The target is a polymerase beta nucleotidyltransferase domain-containing protein from Enterobacterales. Its site combines an acidic strand with helices bearing aromatic, aliphatic and charged side chains.

Target sequence: MKVADNKDIPLPGSVEIQPEFWLVIEDVVSRLTLSFHEIIHSIYVYGSVAEGRAKTGKSDLDMTIIFRQKLAQTTTEQLAKIHAELERNNSTVSKIDFDCGFLEEVLSQDNILSWGYWLKHHCRCVYGEDLSQYFQPFKPSRAIAVAVNGDFQQVLSRLITQMKMSSDVIKKQQLLCSAARKLIRSTNILRNEQDDEWPDSLNEHRNWFIARYPSLEKDIDDLMAIGTGGRGNLDDYEKRLITFASWLNAEFLRY

Starting nanobody (VHH), numbered sequentially along the chain: EVQLVESGGGLVQPGGSLRLSCAASGFTILLYNMYWVRQAPGKGLEWVSEIKKLTTDTKYADSVEGRFTISRDNAKNTLYLQMNSLRPEDTAVYYCAKGGRTSPLSGGAIDSRGQGTLVTVSS

Here is the predicted structure of the unmutated complex.
């Protein structure tokens, strides 16, 4: 009897990284390896730069850095200084974000659904040995969906609190957009264990959700409008997000 | 394992000052977004302040901006909240919180917090 269903979650695309962002990546890798060559295992990019869709002066450079061992305090302070220099010297990006880890934790069985999934499906290696090759291809599962998005109530609470404490209408809109996007992606926690589909884009998440909850098509489309920057009443948007999050939590608890 | 231990709470009169400390172990605070959150009696959690990983960039709730200052001492692996010009509405249990590291899309969702320290502002 053959093993049933082996559909894997897609690997990151190999779209060409835009040349001006490659220059930033090379600067970062060069500066990091000059200072930390004996303790850096590997460096990765993710996000819009890794996907070849970055926008000059607007996009962040998002990097994951894996060290061979836990960093000493003085080494971490050196990293912070280098980070500040790199941000000052590279106006091509709006910010540089370092997501740091070390080998023991990355390879730990306890972190397969966090680190292993992250490296395998979201990261492109730009220096060193690619750790993603130590992980089996991941298959769609509720456990991964919960590991990635099970924190949606905490994240929503934080974003709404920040929104309410800000006087800047543009900032408020950005925070609500982030909250809507998080909730849309978090609907994946409601998947059946046998489901082979793994939504990635907001539209894929929407379509998957409607297939299972057709009576809530308007509800998810309201979130899509918020999450794609649609204009509207901020108080109304907040209420829709809170209501949807409460429904999502209650529905998840029934499983 | 990650541990966060808050201290420095107490009773203070309106207009007074307190400095809260949060001793962290099991991780390096400079590598994570760190937060102060609070919970007033009968209310939900409220974000008070954030200091971003690897930077000195800080954010504050409008209700505390100009009065509170978040900082960290990397050598002691300790987070601080300096609270000045305290008001009765600042009365709450204050928690130190660590952001997550495996889901940048979560926006730094809290993955750990301490037991909290009580601040009471009353005459």
């Amino acid at each position: 009897m053959k093993v049933a269903d082996n559909k894997d979650i897609p690997l990151p695309g190999s779209v060409e990284i835009q040349p001006e962002f490659w220059l930033v990546i090379e600067d970062v890798v060069s500066r990091l390896t000059l200072s930390f060559h004996e303790i850096i295992h590997s460096i990765y990019v993710y996000g819009s730069v890794a996907e070849g869709r970055a926008k000059t002066g607007k996009s962040d450079l998002d990097m994951t850095i894996i060290f061979r061992q836990k960093l000493a305090q003085t080494t971490t302070e050196q990293l912070a200084k280098i980070h500040a220099e790199l941000e000052r010297n590279n106006s091509t990006v709006s910010k540089i974000d370092f997501d740091c880890g070390f080998l023991e934790e990355v390879l730990s069985q306890d972190n397969i659904l966090s680190w292993g999934y992250w490296l395998k499906h979201h990261c492109r290696c730009v220096y060193g040995e690619d750790l993603s090759q130590y992980f089996q291809p991941f298959k769609p599962s509720r456990a991964i969906a919960v590991a990635v998005n099970g924190d949606f109530q905490q994240v929503l609470s934080r974003l709404i609190t920040q929104m309410k404490m800000s006087s800047d209408v543009i900032k408020k809109q950005q925070l609500l957009c982030s909250a809507a996007r998080k909730l849309i992606r978090s609907t994946n926690i409601l998947r059946n264990e046998q489901d082979d589909e793994w939504p990635d884009s907001l539209n894929e998440h929407r379509n998957w959700f409607i297939a299972r909850y057709p009576s809530l098509e308007k509800d998810i489309d309201d979130l899509m409008a918020i999450g794609t920057g649609g204009r509207g009443n901020l108080d109304d948007y907040e209420k829709r997000l809170i209501t949807f999050a409460s429904w999502l939590n209650a529905e998840f608890l029934r499983y | 394992e990650v541990q966060l231990v808050e201290s420095g709470g107490g009773l203070v009169q309106p207009g007074g000052s307190l400095r809260l400390s949060c001793a962290a172990s099991g991780f390096t605070i400079l590598l994570y977004n760190m937060y102060w959150v609070r919970q007033a009696p009968g209310k939900g959690l409220e974000w008070v302040s954030e200091i971003k990983k690897l930077t000195t960039d800080t954010k504050y709730a409008d209700s505390v901006e100009g009065r509170f200052t978040i900082s960290r001492d990397n050598a002691k692996n300790t987070l601080y909240l300096q609270m000045n010009s305290l008001r009765p509405e600042d009365t709450a249990v204050y928690y130190c919180a660590k952001g997550g590291r495996t889901s940048p899309l979560s926006g730094g969702a809290i993955d750990s917090r301490g037991q909290g320290t009580l601040v009471t502002v009353s005459s």

All structures and binding outcomes here were computed, and none was measured. At the start, the binder's CDR1 lay against target T76 and E77. In CDR2, K53 formed a salt bridge with target D97 and a hydrogen bond to the F98 backbone, while CDR3 reached target W115 and W118. Each mutant was built on the best design so far, called the template.

The Y35F/K53R/I110V mutant was predicted to bind far less tightly than the template. Binder Y35 in CDR1 had rested on target R158, K53 had gripped the strand, and I110 in CDR3 had grazed target Q154. The mutant could not be placed reliably, so there were no new contacts to interpret.

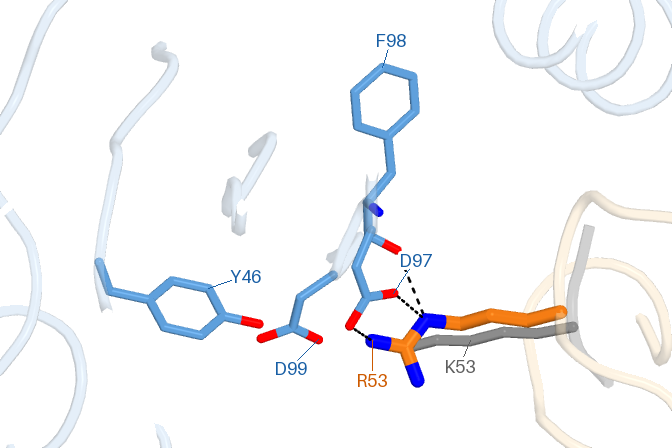
K53R beside target D97, F98 and D99, with the old side chain gray, the new one orange and target residues blue. Each close-up shows one of several predicted models, with close polar atoms joined by dashes; the discussion ignores those that don't recur across predictions.

With R101P, T102F and A109S installed in CDR3, the nanobody was modelled as a roughly equivalent binder, and the template stayed. Proline kept contact with target W115 but gave up arginine's salt bridge to E105 and hydrogen bond to the C100 backbone. Phenylalanine extended the contact from target S114 to both tryptophans, perhaps compensating, while serine still met target D151.

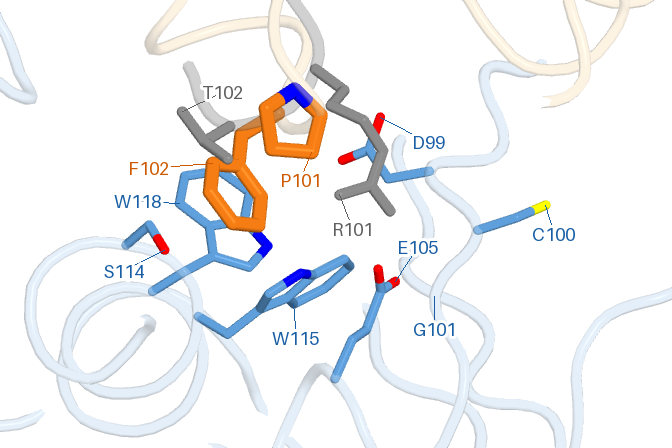
R101P and T102F with target E105, S114, W115 and W118.

With R101P alone, the binder's predicted hold loosened. The same polar bonds disappeared, as did contacts from binder Y35 and A109, although K53 gained a salt bridge to target D99. By comparison, T102F and A109S together had apparently offset the cost of proline.

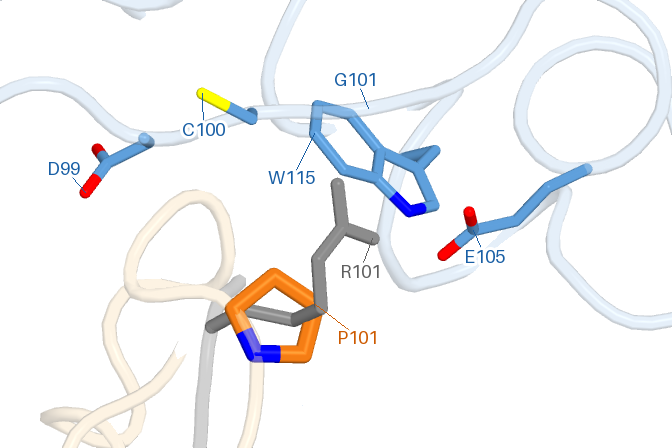
R101P with target C100, E105 and W115.

Bearing K53V, the binder was expected to bind far less strongly. No reliable complex emerged. Valine is short and uncharged and cannot reproduce lysine's bonds to target D97 and F98, which suggests that this lysine anchored CDR2 to the strand.

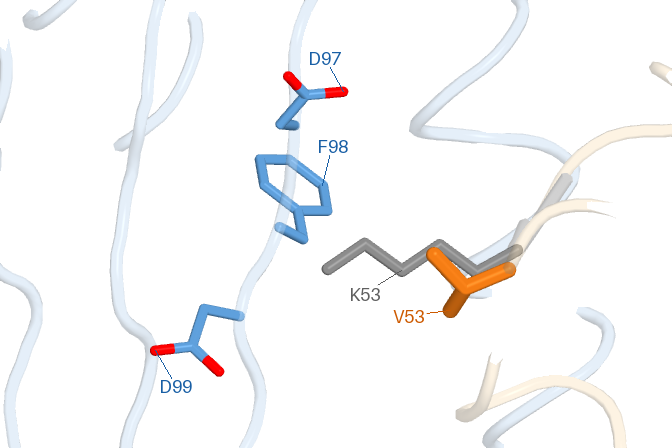
K53V with target D97, F98 and D99.

The P104G mutant bound more strongly in the predictions and became the template. The CDR3 proline had sat against target Y46 and W118, whereas glycine only brushed them. Reduced contact does not explain the gain, though a more flexible backbone may have let the loop settle better.

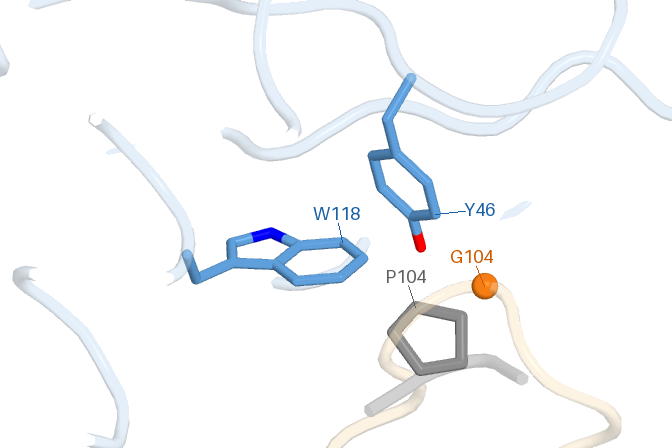
P104G with target Y46 and W118.

T102I, placed in this template, shifted predicted binding favorably and was kept. Threonine, which by then was hydrogen-bonded to target D97, gave way to an isoleucine lying against target S114, W115 and W118. A hydrophobic side chain plausibly suited those indole rings. Binder K53 took over a salt bridge to target D99 from R101, and binder D57 gained one to target K95.

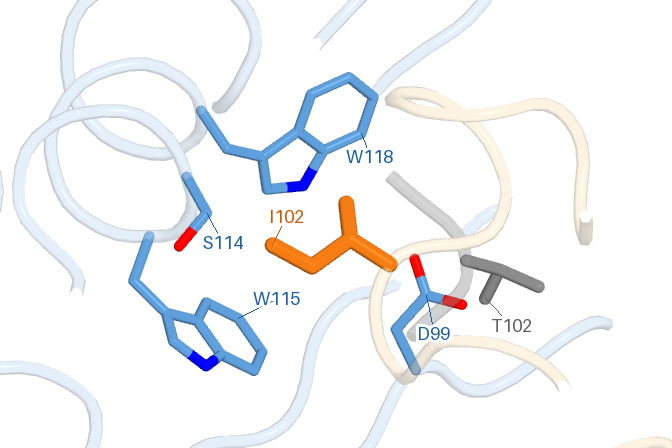
T102I with target S114, W115 and W118, the old binder overlaid on the new pose.

The complex with the G104Y mutant was predicted to be much weaker than the template's. Glycine had skimmed target Y46, D99 and W118, while tyrosine pressed against W118 and H122, and binder I102 lost touch with target S114. The large ring may have displaced the loop.

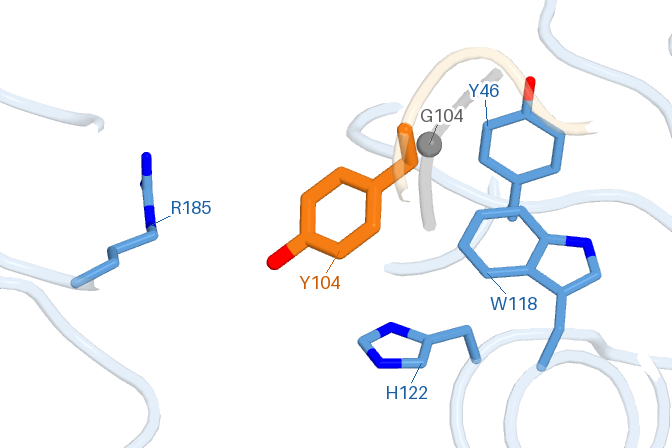
G104Y with target Y46, W118 and H122.

With T28Q, G104P and L105F installed, the nanobody was modelled as a far inferior binder. Glutamine in CDR1 added hydrogen bonds to target T76 and the L71 backbone, proline returned to target Y46 and W118, and phenylalanine in CDR3 exchanged target S114 for H122. Binder S103 lost its hydrogen bond to target D99. The earlier benefit of glycine makes proline a suspect, but its effect was not isolated here.

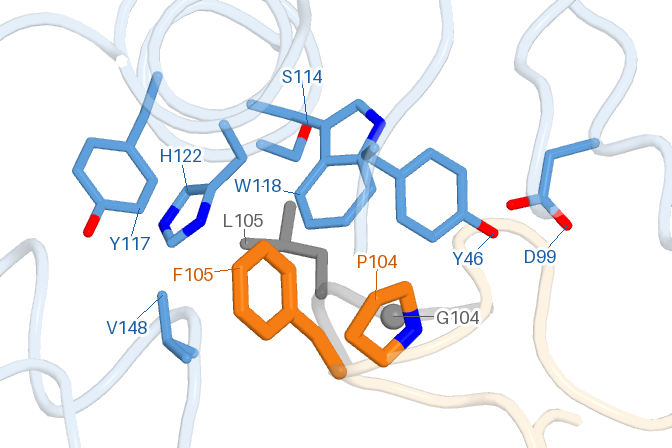
L105F and G104P with target Y46, Y117, W118 and H122.

With L105P, the computed hold on the target loosened greatly. Leucine had spanned target S114, Y117, W118 and V148, but proline reached only W118, and binder D57 lost its salt bridge. Proline probably covered too little of this largely hydrophobic patch, and may also have strained the loop.

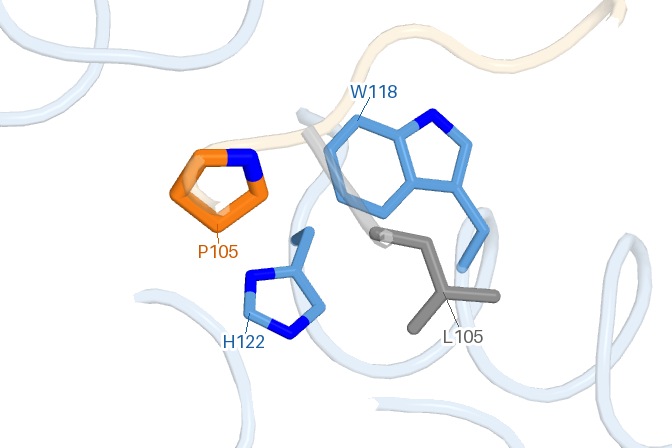
L105P with target W118 and H122, the old binder overlaid on the new pose.

Bearing R101G, I102N and S106N, the binder was expected to bind less strongly. Glycine dropped arginine's bonds to target C100 and E105. Binder N102 lost target S114 and set a polar amide against the tryptophans, while N106 stayed on target D151 and added a hydrogen bond to the A147 backbone. That addition apparently could not make up for the losses.

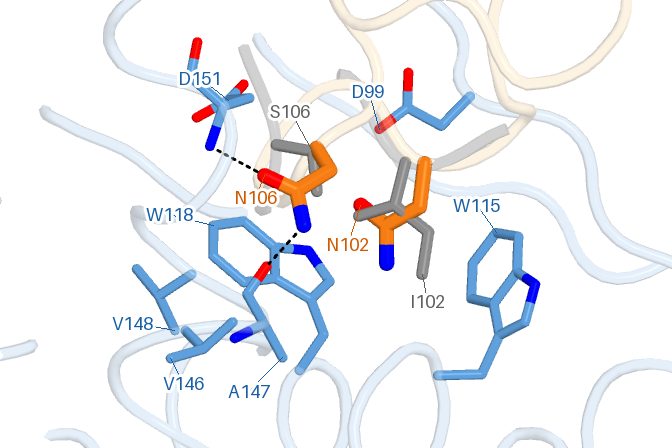
S106N and I102N with target W115, W118, A147 and D151.

The T28Q/R101P/L105F mutant bound more strongly in the predictions and became the template. Glutamine again hydrogen-bonded to target L71 and T76, and nearby binder L30 reached target A80. Phenylalanine retained all of leucine's partners, offering an aromatic ring to target Y117 and W118. Proline kept only target W115. Since R101P alone had been unfavorable in the starting design, the other mutations may have supplied the gain, although the surrounding loop had also changed.

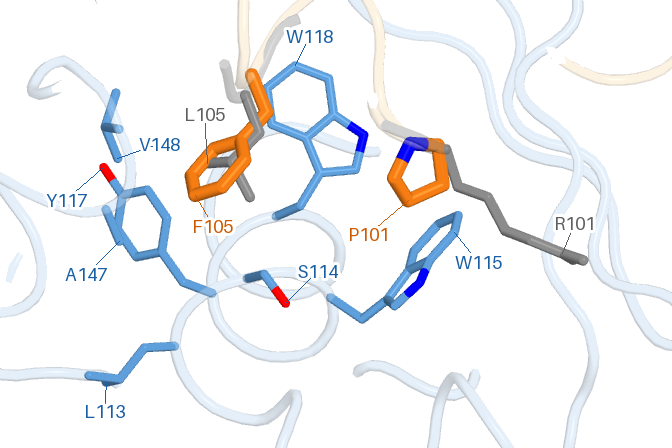
L105F and R101P with target W115, Y117, W118 and V148.

L30I, placed in the new template, left predicted binding about where it was and was not kept. Leucine had touched target T76, E77 and A80, whereas isoleucine met only T76, and binder Q28 lost its hold on that threonine. These CDR1 contacts therefore seemed to matter little.

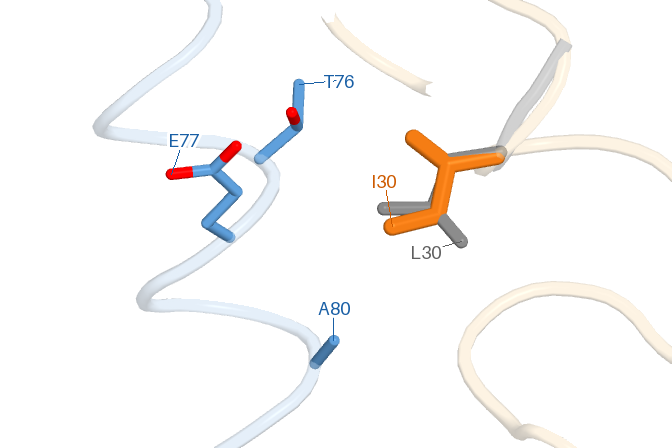
L30I with target T76, E77 and A80.

The I102Y/F105M/I110S mutant was predicted to bind far less tightly than the template. Tyrosine stayed on the tryptophans but traded target S114 for D99. Methionine lost target S114 and Y117 while reaching H122, and serine lacked the backbone hydrogen bond that binder I110 had made to target Q154. Binder K52 also replaced K53 as the partner of target D97. The damage could not be assigned to one mutation.

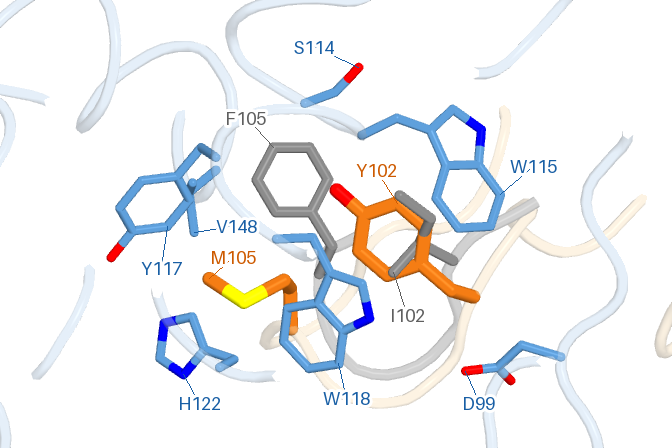
F105M and I102Y with target D99, S114, Y117 and W118.

With P101R, I102N and F105L installed, the nanobody was modelled as an inferior binder. Arginine bonded to target D99 and the S114 backbone, and leucine lost target S114 but made a backbone hydrogen bond to K182. Asparagine left the tryptophans and only grazed target Y46, D97 and D99. Losing isoleucine's hydrophobic contact plausibly contributed, though the two reversions may have too.

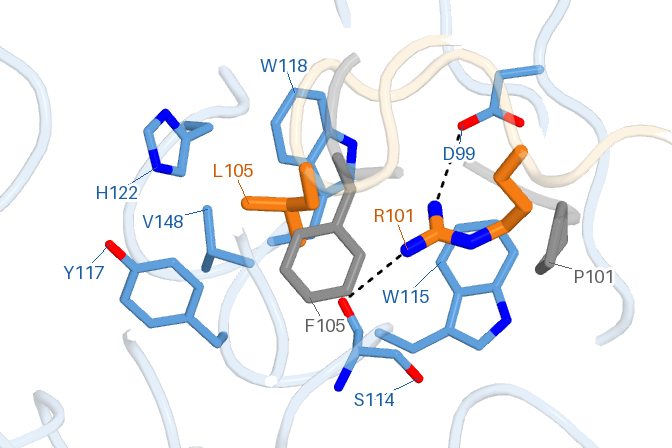
F105L and P101R with target D99, S114, W115 and W118.

The best design overall carried T28Q, R101P, T102I, P104G and L105F, and was predicted to bind far better than the starting nanobody, with a confidently modelled interface.

Final sequence: EVQLVESGGGLVQPGGSLRLSCAASGFQILLYNMYWVRQAPGKGLEWVSEIKKLTTDTKYADSVEGRFTISRDNAKNTLYLQMNSLRPEDTAVYYCAKGGPISGFSGGAIDSRGQGTLVTVSS

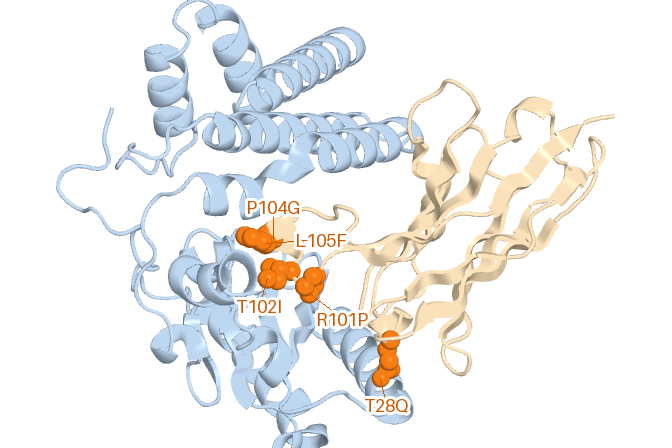
The final complex, with the target pale blue, the binder pale orange and side chains that differ from the start as orange spheres.

For this target, the predictions favored polar contacts on the acidic strand and hydrophobic cover over the tryptophans. Binder K53 paired with target D97 and D99, supported by hydrogen bonds from binder S103. In CDR3, the preferred residues were isoleucine at 102 against target W115 and W118, glycine at 104, and a large hydrophobic side chain at 105, phenylalanine or leucine, across target Y117, W118 and V148. Proline at 101 and glutamine at 28 were part of a gain only in combination, and position 30 accepted leucine or isoleucine.

The predictions argued most directly against valine at binder position 53, tyrosine or proline at 104, and proline at 105. Arginine at 53 and asparagine or tyrosine at 102 appeared only in unfavorable combinations, so the case against them was weaker. Added hydrogen bonds were not enough by themselves to signal tighter predicted binding.